Substitutions in a nanobody designed against a ribonuclease P protein

The target is the ribonuclease P protein component from the Parcubacteria group: MLKKTERLNRAAFSTYFASGKRTHGTYLTIITAPAETLLSSVVVGKKVSKKAPTRNSIKRRIYAQLETLAKKVGYTGVVIIIAKPDTAKLSRKDFQKAIEGELGRVIN

The starting binder is a nanobody (VHH) of 114 residues: QVQLVETGGGLVQPGGSLRLSCTASGFTFEIEAMTWYRQAPGKQRELVAVIIIVIDETNYTDSVRGRFTISRDNTKNMVYLQMNSLKPEDTAVYYCNVGGSDSWGQGTQVTVSS

Predicted complex (target, then binder):
């Protein structure tokens, strides 16, 4: 799981969210930009779930999968991950597989 | 193809107000953010304001915070910039954009002069 110090601050988040390169998938939109370290943020809106504990669980699971993949390949850069509403419909097993697949298209 | 049309610019005295509008069309993906940028003569285009639609949050560059307000139409495809307490330093061509699109409109000129 990524440490809090490897996450974007609010000002940098807004800048990269506005202008970063988008990769659109079924479950995620992934925004990237160059950086010398891994700087990440996971966004789960109320359209995914109106329950805050559910949104936080989805965030934690995506962060964990990102950390694993980025460490494996030595990835650096800004990575903002936006969860789409259909992520909430996935089983635990299907969630892990789908997120791994979509992250793998970008983090390589 | 994405098309962006900015309107509402003009000549105004310092301390005055303007409201800019932007219509976005031709996109094939869900818009996660809408933004206003500006470019003054001889300068690089700079971010002015962003509305992050997915979490309903706004942010502003420091020089306009408290004076400018970004908002959008509930229909999702229009964004506005209410500009109050305008200063000569706000003189620029203003552009809107959607989610990092490479497409740009012609912009709308805002001139703040006594």
């Amino acid at each position: 799981m990524l440490k809090k110090t490897e996450r974007l601050n609010r000002a940098a988040f807004s800048t990269y969210f506005a202008s970063g390169k988008r990769t659109h998938g079924t479950y995620l939109t992934i925004i990237t930009a160059p950086a010398e370290t891994l700087l990440s943020s996971v966004v789960v809106g109320k359209k995914v779930s109106k329950k805050a504990p559910t949104r936080n669980s989805i965030k934690r699971r995506i962060y964990a999968q990102l950390e694993t993949l980025a460490k494996k390949v030595g990835y650096t850069g800004v990575v903002i991950i936006i969860a789409k509403p259909d992520t909430a419909k996935l089983s635990r097993k299907d969630f892990q597989k789908a997120i791994e697949g979509e992250l793998g298209r970008v983090i390589n | 193809q994405v098309q962006l049309v900015e309107t509402g610019g003009g000549l105004v005295q310092p301390g005055g107000s303007l409201r800019l509008s932007c219509t976005a069309s031709g996109f094939t993906f869900e818009i996660e953010a809408m933004t206003w940028y500006r470019q003054a003569p001889g300068k690089q285009r700079e971010l002015v304001a962003v509305i992050i639609i997915v979490i309903d949050e706004t942010n502003y560059t420091d020089s306009v915070r408290g004076r400018f307000t970004i908002s959008r139409d509930n229909t999702k495809n229009m964004v506005y910039l209410q500009m109050n307490s305008l200063k000569p330093e706000d003189t620029a061509v203003y552009y809107c954009n959607v989610g990092g699109s490479d497409s740009w409109g012609q912009g709308t000129q805002v001139t703040v002069s006594s």

The site centres on a helical stretch of the target that presents Arg10, Phe13, Ser14, Phe17 and Ala18. Nearby strands supply Arg22, His24, Thr29, Val43 and Ile82. The nanobody meets this mixture of nonpolar and polar groups with all three of its binding loops, CDR1, CDR2 and CDR3. Residues are numbered sequentially along each chain, without an antibody numbering scheme.

All structures and outcomes here are computed estimates, and no experiment supports them. Each step makes one or more substitutions in the nanobody and compares the result with the working design, meaning the best one so far.

Step 1. Two substitutions are made, p.Thr58Ser in CDR2 and p.Gly100Pro in CDR3. Thr58 only brushes target Arg10, while Gly100 forms a backbone-to-backbone hydrogen bond with target Ala18. Predicted affinity is much lower, and both are discarded. The variant cannot be placed reliably on the target. Proline lacks an amide hydrogen and restricts the backbone, so it may disrupt the bond to Ala18, although its effect is not separated from that of the serine.

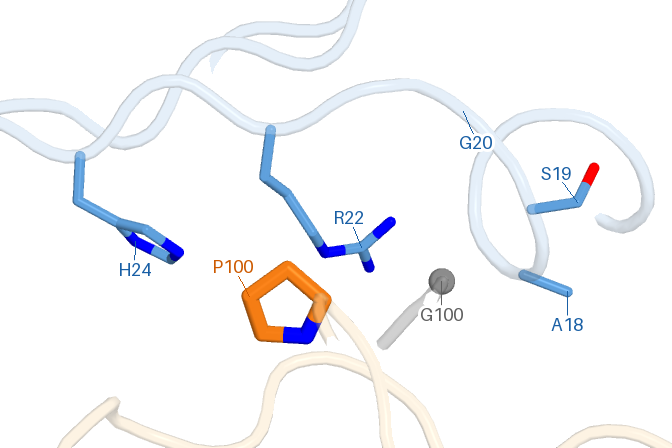
The p.Gly100Pro variant is laid onto the earlier design's pose near target Ala18, Ser19 and Arg22, with the old side chain gray, the new one orange and target residues blue. The close-ups each come from a single predicted structure, whose polar contacts are dashed; the description keeps to bonds found in a majority of the models.

Step 2. This step combines p.Glu32His and p.Ala33Asn in CDR1 with p.Ile52Tyr and p.Ile55Met in CDR2. Glu32 lies against target Phe17 and Ile82, forms a salt bridge with Arg22 and hydrogen-bonds to Thr29. Ala33 touches target Phe17, Ile52 touches Phe13 and Phe17, and Ile55 grazes Phe13 and Val43. The set gives far lower predicted affinity and is dropped. No dependable binding arrangement emerges. Removing a negative charge while reshaping three neighbours of target Phe17 could explain this, but no single substitution can be blamed.

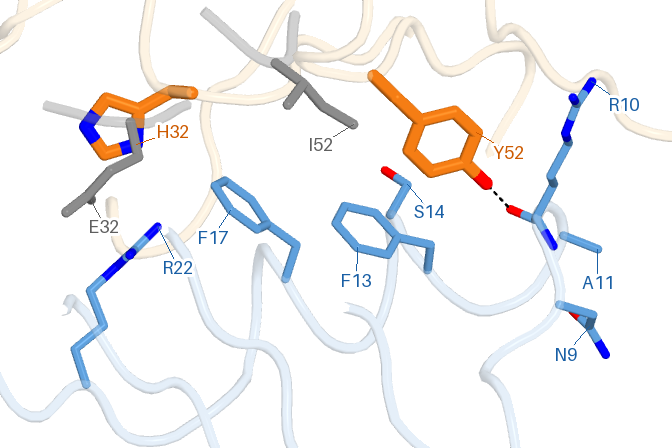
The sites of p.Glu32His and p.Ile52Tyr appear with target Phe13, Ser14, Phe17 and Arg22.

Step 3. Next come p.Glu32Asp, p.Ala33Ile, p.Gly99Gln and p.Gly100Ser. Glu32 and Ala33 both contact target Phe17, and Glu32 also pairs with Arg22. The two CDR3 glycines bond through their backbones, Gly99 to target Arg22 and Gly100 to Ala18. Again predicted affinity is much lower, so the starting sequence stays. The model offers no trustworthy complex. Aspartate preserves the charge, whereas the other three substitutions add atoms where there were few, making crowding a plausible cause.

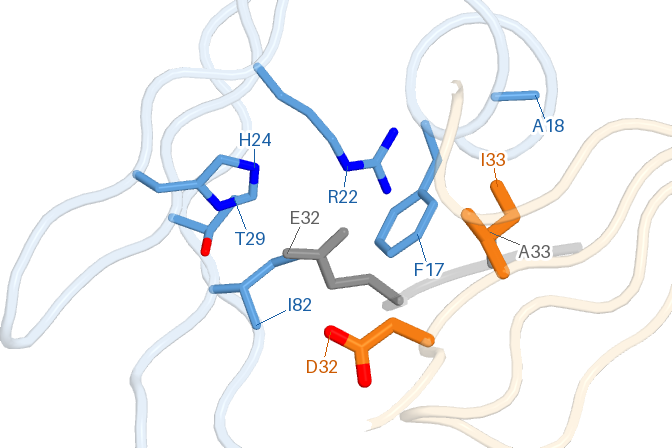
Target Phe17, Ala18, Arg22 and Ile82 are drawn around p.Glu32Asp and p.Ala33Ile.

Step 4. The substitutions are p.Phe29Leu in CDR1 and p.Val54Leu in CDR2. Phe29 rests against target His24, and Val54 against Phe17 and Ile82. Predicted affinity is lower, and neither is kept. Leu29 makes no lasting contact, while Leu54 now meets target Val43 and Gly45 in place of the valine's partners. Both positions remain hydrophobic, which suggests that shape matters as well, though the cost cannot be divided between them.

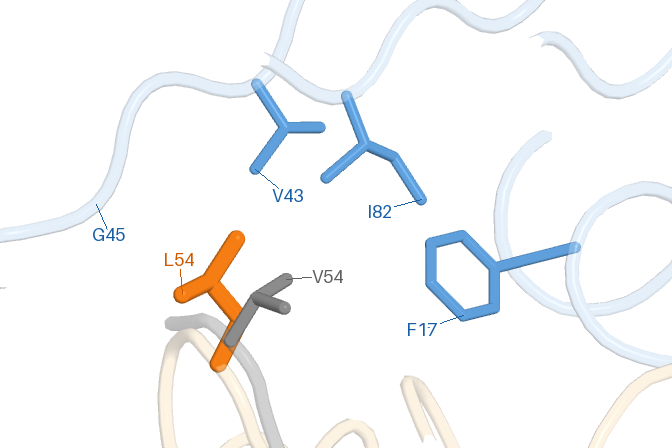
The p.Val54Leu substitution is seen with target Phe17, Val43, Gly45 and Ile82.

Step 5. A single substitution, p.Gly99Met, replaces the glycine whose backbone bonds to target Arg22. The result is far lower predicted affinity, and glycine stays. No convincing placement is found. Glycine takes up little room and allows backbone angles that other residues resist, and either property may be needed here. This reading also fits the glutamine variant of step 3.

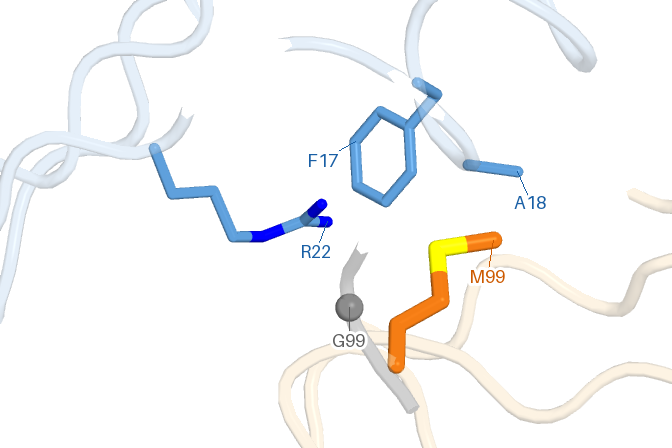
Target Phe17, Ala18 and Arg22 are shown near p.Gly99Met.

Step 6. With p.Thr58Val, the CDR2 residue that skims target Arg10 exchanges its hydroxyl for a methyl group. Predicted affinity is essentially unchanged, and threonine is retained. Val58 forms a backbone hydrogen bond to target Arg10. Such a bond needs no particular side chain, and its appearance in a model does not guarantee a better interface overall.

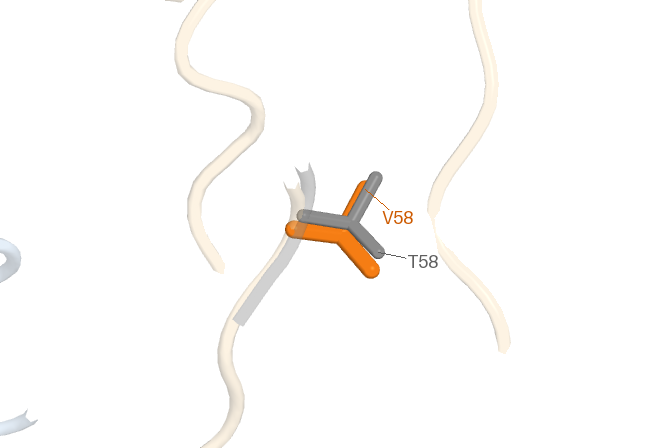
This view of p.Thr58Val has no target residue near enough to be drawn.

Step 7. The substitution p.Ala33Ser adds a hydroxyl to the small CDR1 residue touching target Phe17. Predicted affinity is higher, and Ser33 enters the working design. It touches the same ring and gains no new partner, so the contacts do not explain the improvement. Serine is still small, unlike the asparagine and isoleucine tried earlier, and probably fits the same space.

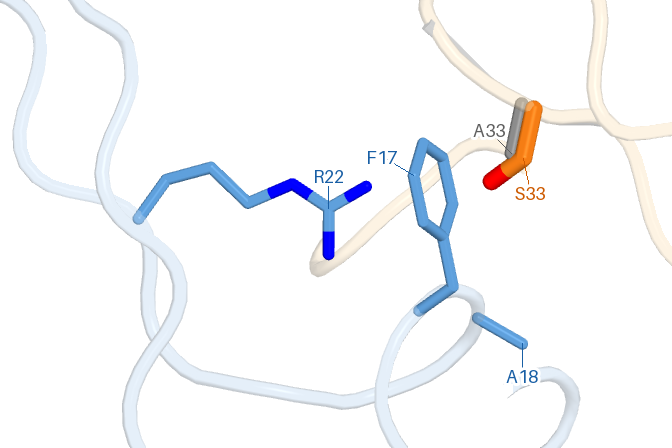
The p.Ala33Ser substitution is drawn beside target Phe17, Ala18 and Arg22.

Step 8. In CDR2, p.Glu57Phe replaces an acidic residue that has no consistent contact with the target. This variant has higher predicted affinity and becomes the working design. Phe57 lies against target Arg10 and Phe13, and binder Ile55 settles against target Val43. In exchange, binder Val54 loses its packing with target Phe17, and binder Asn59 its packing with target Ser14. An aromatic ring suits both an arginine's flat charged group and another phenylalanine, so the newly covered surface probably outweighs those losses.

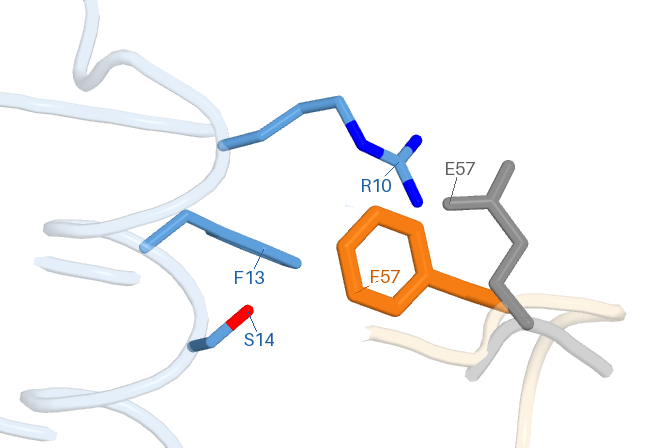
Target Arg10, Phe13 and Ser14 accompany p.Glu57Phe in this close-up.

Step 9. Now p.Glu32Tyr is made alone. In the working design, Glu32 contacts target Phe17 and Ile82 and forms the salt bridge with Arg22. Predicted affinity is much lower, so the glutamate remains. The binding mode becomes uncertain. Tyrosine might seem a good partner for two hydrophobic residues, but it is bulky and carries no charge to complement the arginine. Either difference could be responsible.

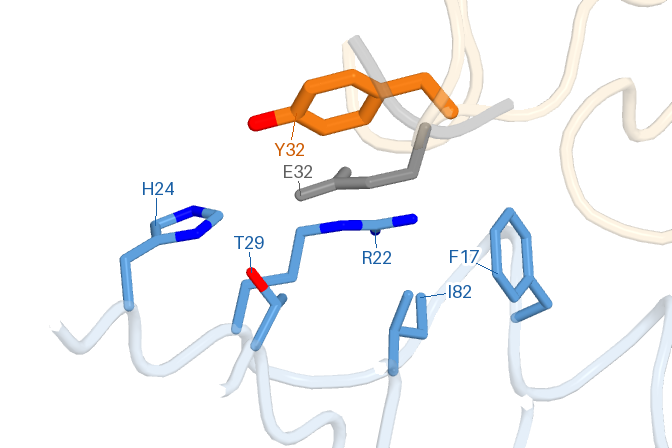
The p.Glu32Tyr substitution appears among target Phe17, Arg22, His24, Thr29 and Ile82.

Step 10. Here p.Phe57Leu is paired with p.Gly100Tyr. Phe57 covers target Arg10 and Phe13, and Gly100 makes the backbone bond to Ala18. The pair yields far lower predicted affinity and is set aside. Leu57 only grazes target Arg10 and Ser14. Tyr100 lies against target Arg22 and His24 and hydrogen-bonds to His24, but the Ala18 bond is gone. Elsewhere, binder Glu32, Val54 and Asn59 pick up contacts with target Thr29, Ile82 and Ser14 respectively, while binder Ile55 leaves target Val43. The new contacts apparently do not make up for the lost ones, though the two substitutions cannot be judged separately.

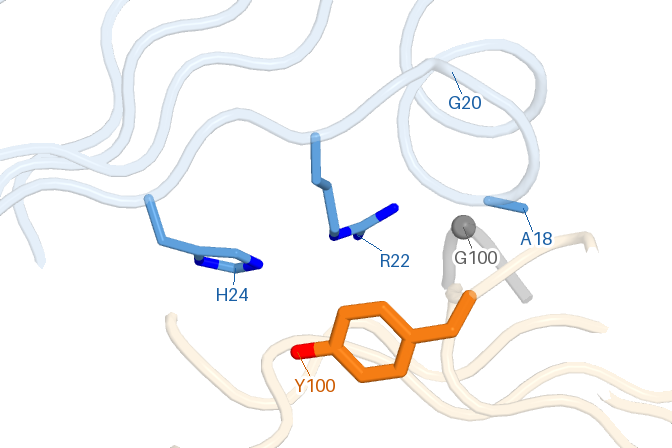
Target Ala18, Gly20, Arg22 and His24 are drawn around p.Gly100Tyr.

Step 11. The substitutions are p.Phe29Tyr in CDR1 and p.Ser101Asn in CDR3. Phe29 leans on target His24, whereas Ser101 has no regular partner on the target. Predicted affinity is higher, and both are carried forward. Tyr29 keeps the His24 contact, and Asn101 remains unengaged. Retaining a ring may preserve the contact that leucine lost in step 4, but the contacts reveal neither the cause of the gain nor which substitution supplies it.

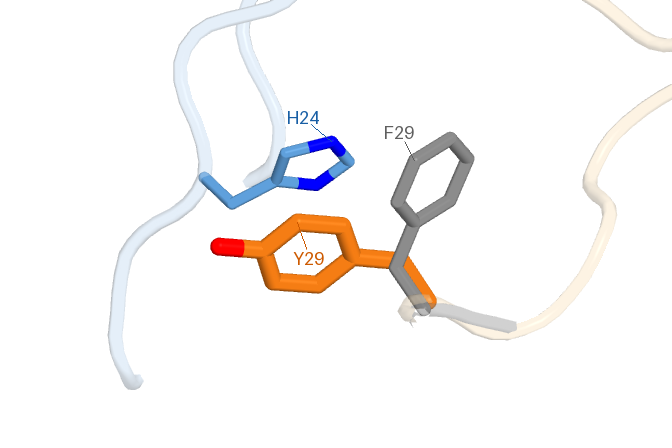
The p.Phe29Tyr substitution is shown with target His24.

Step 12. With p.Ile52Lys, a positive charge replaces the CDR2 side chain that lies against target Phe13 and Phe17. The variant's predicted affinity is much lower, and it is rejected. Its position on the target cannot be modelled with confidence. Isoleucine offers the two rings a compact nonpolar surface, whereas lysine probably fits less well and is costly to shield from water.

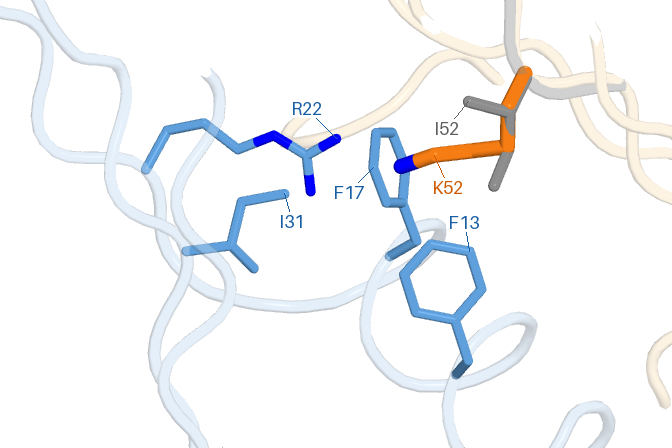
The p.Ile52Lys variant is laid onto the earlier design's pose, with target Phe13, Phe17, Arg22 and Ile31 drawn.

Step 13. The substitution p.Thr28Lys alters a CDR1 residue with no persistent target contact. Predicted affinity stays about level, and the working design keeps threonine. Lys28 also finds no partner. Compared with step 12, this suggests that the cost of adding a charge depends on where it sits.

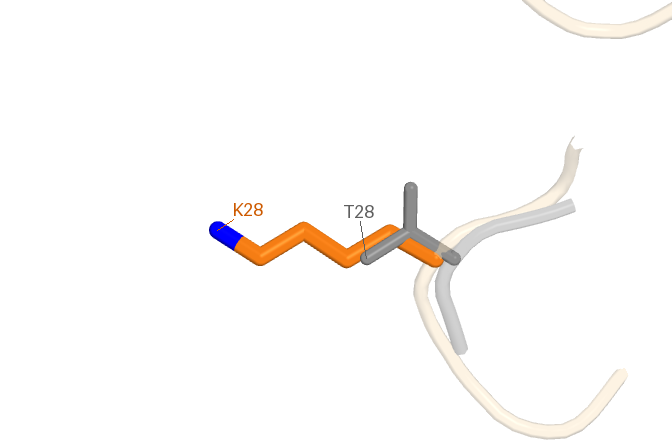
The p.Thr28Lys substitution is shown without target residues, as none is close enough.

Step 14. This time p.Ile52Tyr, part of step 2, is made alone at the contact with target Phe13 and Phe17. Far lower predicted affinity follows, and isoleucine stays. No reliable complex is obtained. Aromatic neighbours do not necessarily call for another ring, and tyrosine may simply be too large. Together with the lysine result, this points to a need for a compact, nonpolar side chain.

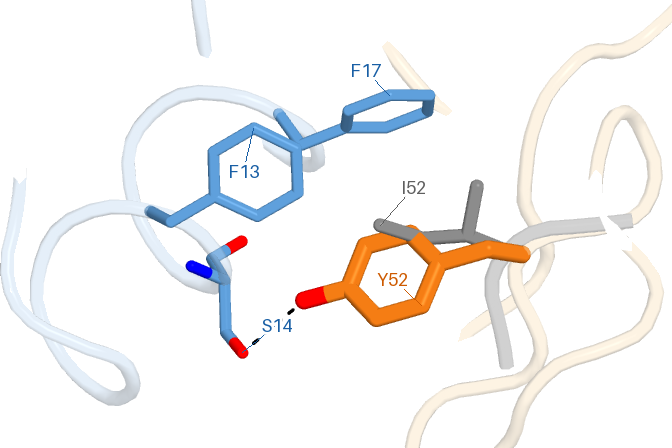
Target Phe13, Ser14 and Phe17 are drawn beside p.Ile52Tyr.

Step 15. Four substitutions come together: p.Thr28Lys, p.Glu30Pro and p.Glu32Asp in CDR1, and p.Ile53Val in CDR2. Only Glu32 consistently engages the target, through Phe17, Ile82 and the Arg22 salt bridge. Predicted affinity is higher, and all four join the working design. Asp32 preserves each of those contacts, and the other three residues still make none. Proline might stiffen the loop, but the contacts do not identify the source of the gain. Lys28 made little difference alone, and the acceptance of Asp32 here suggests that the loss in step 3 involved its companions.

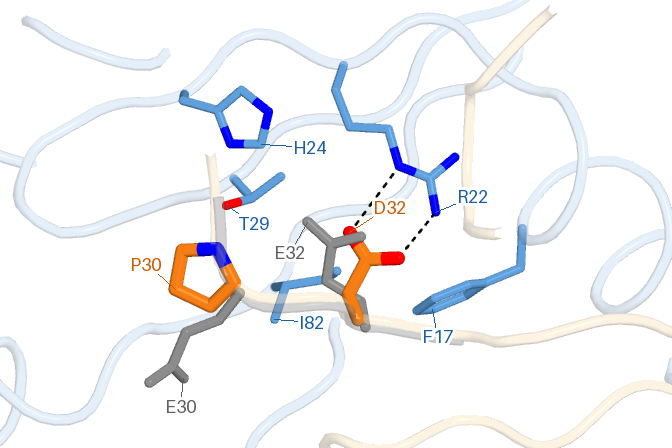
The sites of p.Glu32Asp and p.Glu30Pro appear with target Phe17, Arg22, His24 and Ile82.

Step 16. The set is p.Asp32Ser, p.Ser33Leu, p.Thr35Ile and p.Gly100Lys. Asp32 contacts target Phe17, Ile82 and Arg22, and Ser33 touches Phe17. Thr35 rests against target Ala18, the residue to which Gly100 bonds. Predicted affinity is much lower, and none is adopted. The model finds no credible way to seat the variant. Losing the acid while enlarging three residues that face the target helix is a likely explanation, with the individual shares unknown.

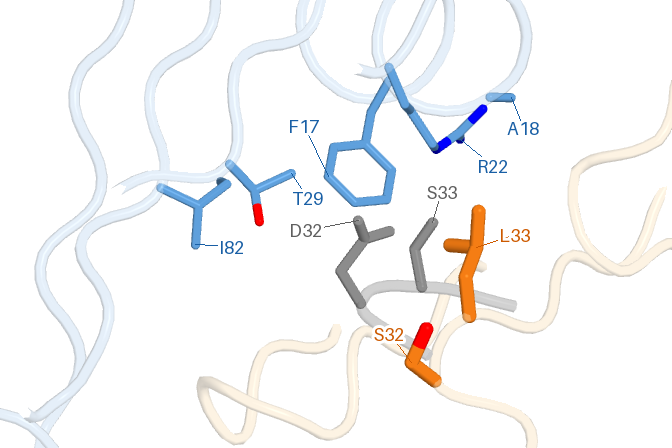
Target Phe17, Ala18, Arg22, Thr29 and Ile82 are shown around p.Ser33Leu and p.Asp32Ser.

Step 17. This step makes p.Tyr29Ser, p.Thr35Leu, p.Val54Thr and p.Gly100Asp. Tyr29 touches target His24, Val54 touches Ile82, and Thr35 and Gly100 both engage Ala18. The combination has far lower predicted affinity, leaving the working design as it is. Leu35 still meets target Ala18, but Ser29 and Asp100 make no stable contact, and Thr54 merely brushes target Lys47. The unaltered binder Asp32 loses target Phe17, Ile82 and its salt bridge to Arg22, while binder Leu47 and Asn59 gain contacts with target Ser14 and Arg10 respectively. These distant changes suggest that the whole nanobody has shifted.

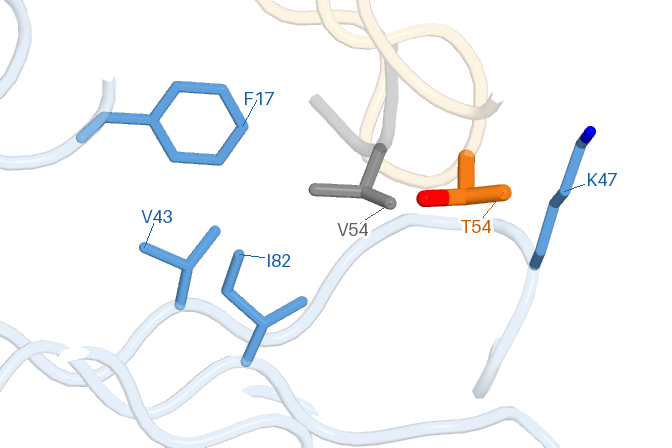
The p.Val54Thr substitution is drawn with target Phe17, Val43, Lys47 and Ile82.

The best design overall is the one from step 15, with a confidently modelled interface and much higher predicted affinity than the start. It carries p.Thr28Lys, p.Phe29Tyr, p.Glu30Pro, p.Glu32Asp, p.Ala33Ser, p.Ile53Val, p.Glu57Phe and p.Ser101Asn.

Its sequence is: QVQLVETGGGLVQPGGSLRLSCTASGFKYPIDSMTWYRQAPGKQRELVAVIIVVIDFTNYTDSVRGRFTISRDNTKNMVYLQMNSLKPEDTAVYYCNVGGNDSWGQGTQVTVSS

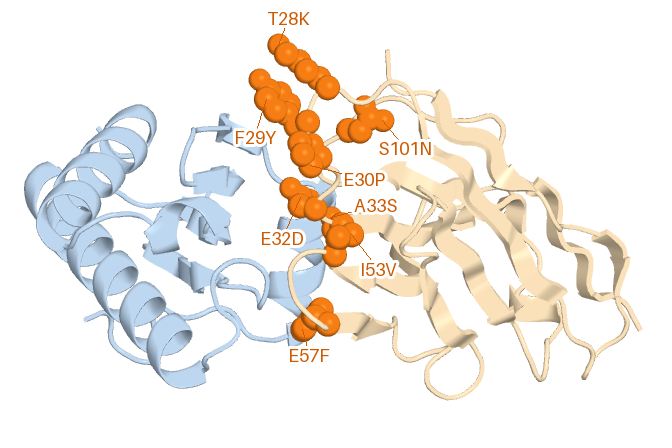
The whole final complex shows the target in pale blue and the binder in pale orange, with side chains that differ from the start as orange spheres.

For this target, the predictions favor a close fit around Phe13 and Phe17. The binder provides it with a compact hydrophobic Ile52, a small Ser33 and an aromatic Phe57 that also reaches target Arg10. They also favor an acid at binder position 32 to pair with target Arg22, and a ring at position 29 against target His24. Binder Val54 and Ile55 cover target Ile82 and Val43. Along the target helix, binder Thr35 and Gly100 meet Ala18, Val50 and Asn59 meet Ser14, and the Thr58 backbone bonds to Arg10.

The predictions argue against tyrosine or lysine at binder position 52, tyrosine at 32 and methionine at 99, each of which was tested alone. Every variant that replaces Gly100, alters Val54 or Thr35, or puts something larger than serine at position 33 also has lower predicted affinity, though always alongside other substitutions. Keeping those positions as they are, and both CDR3 glycines in particular, is the cautious choice.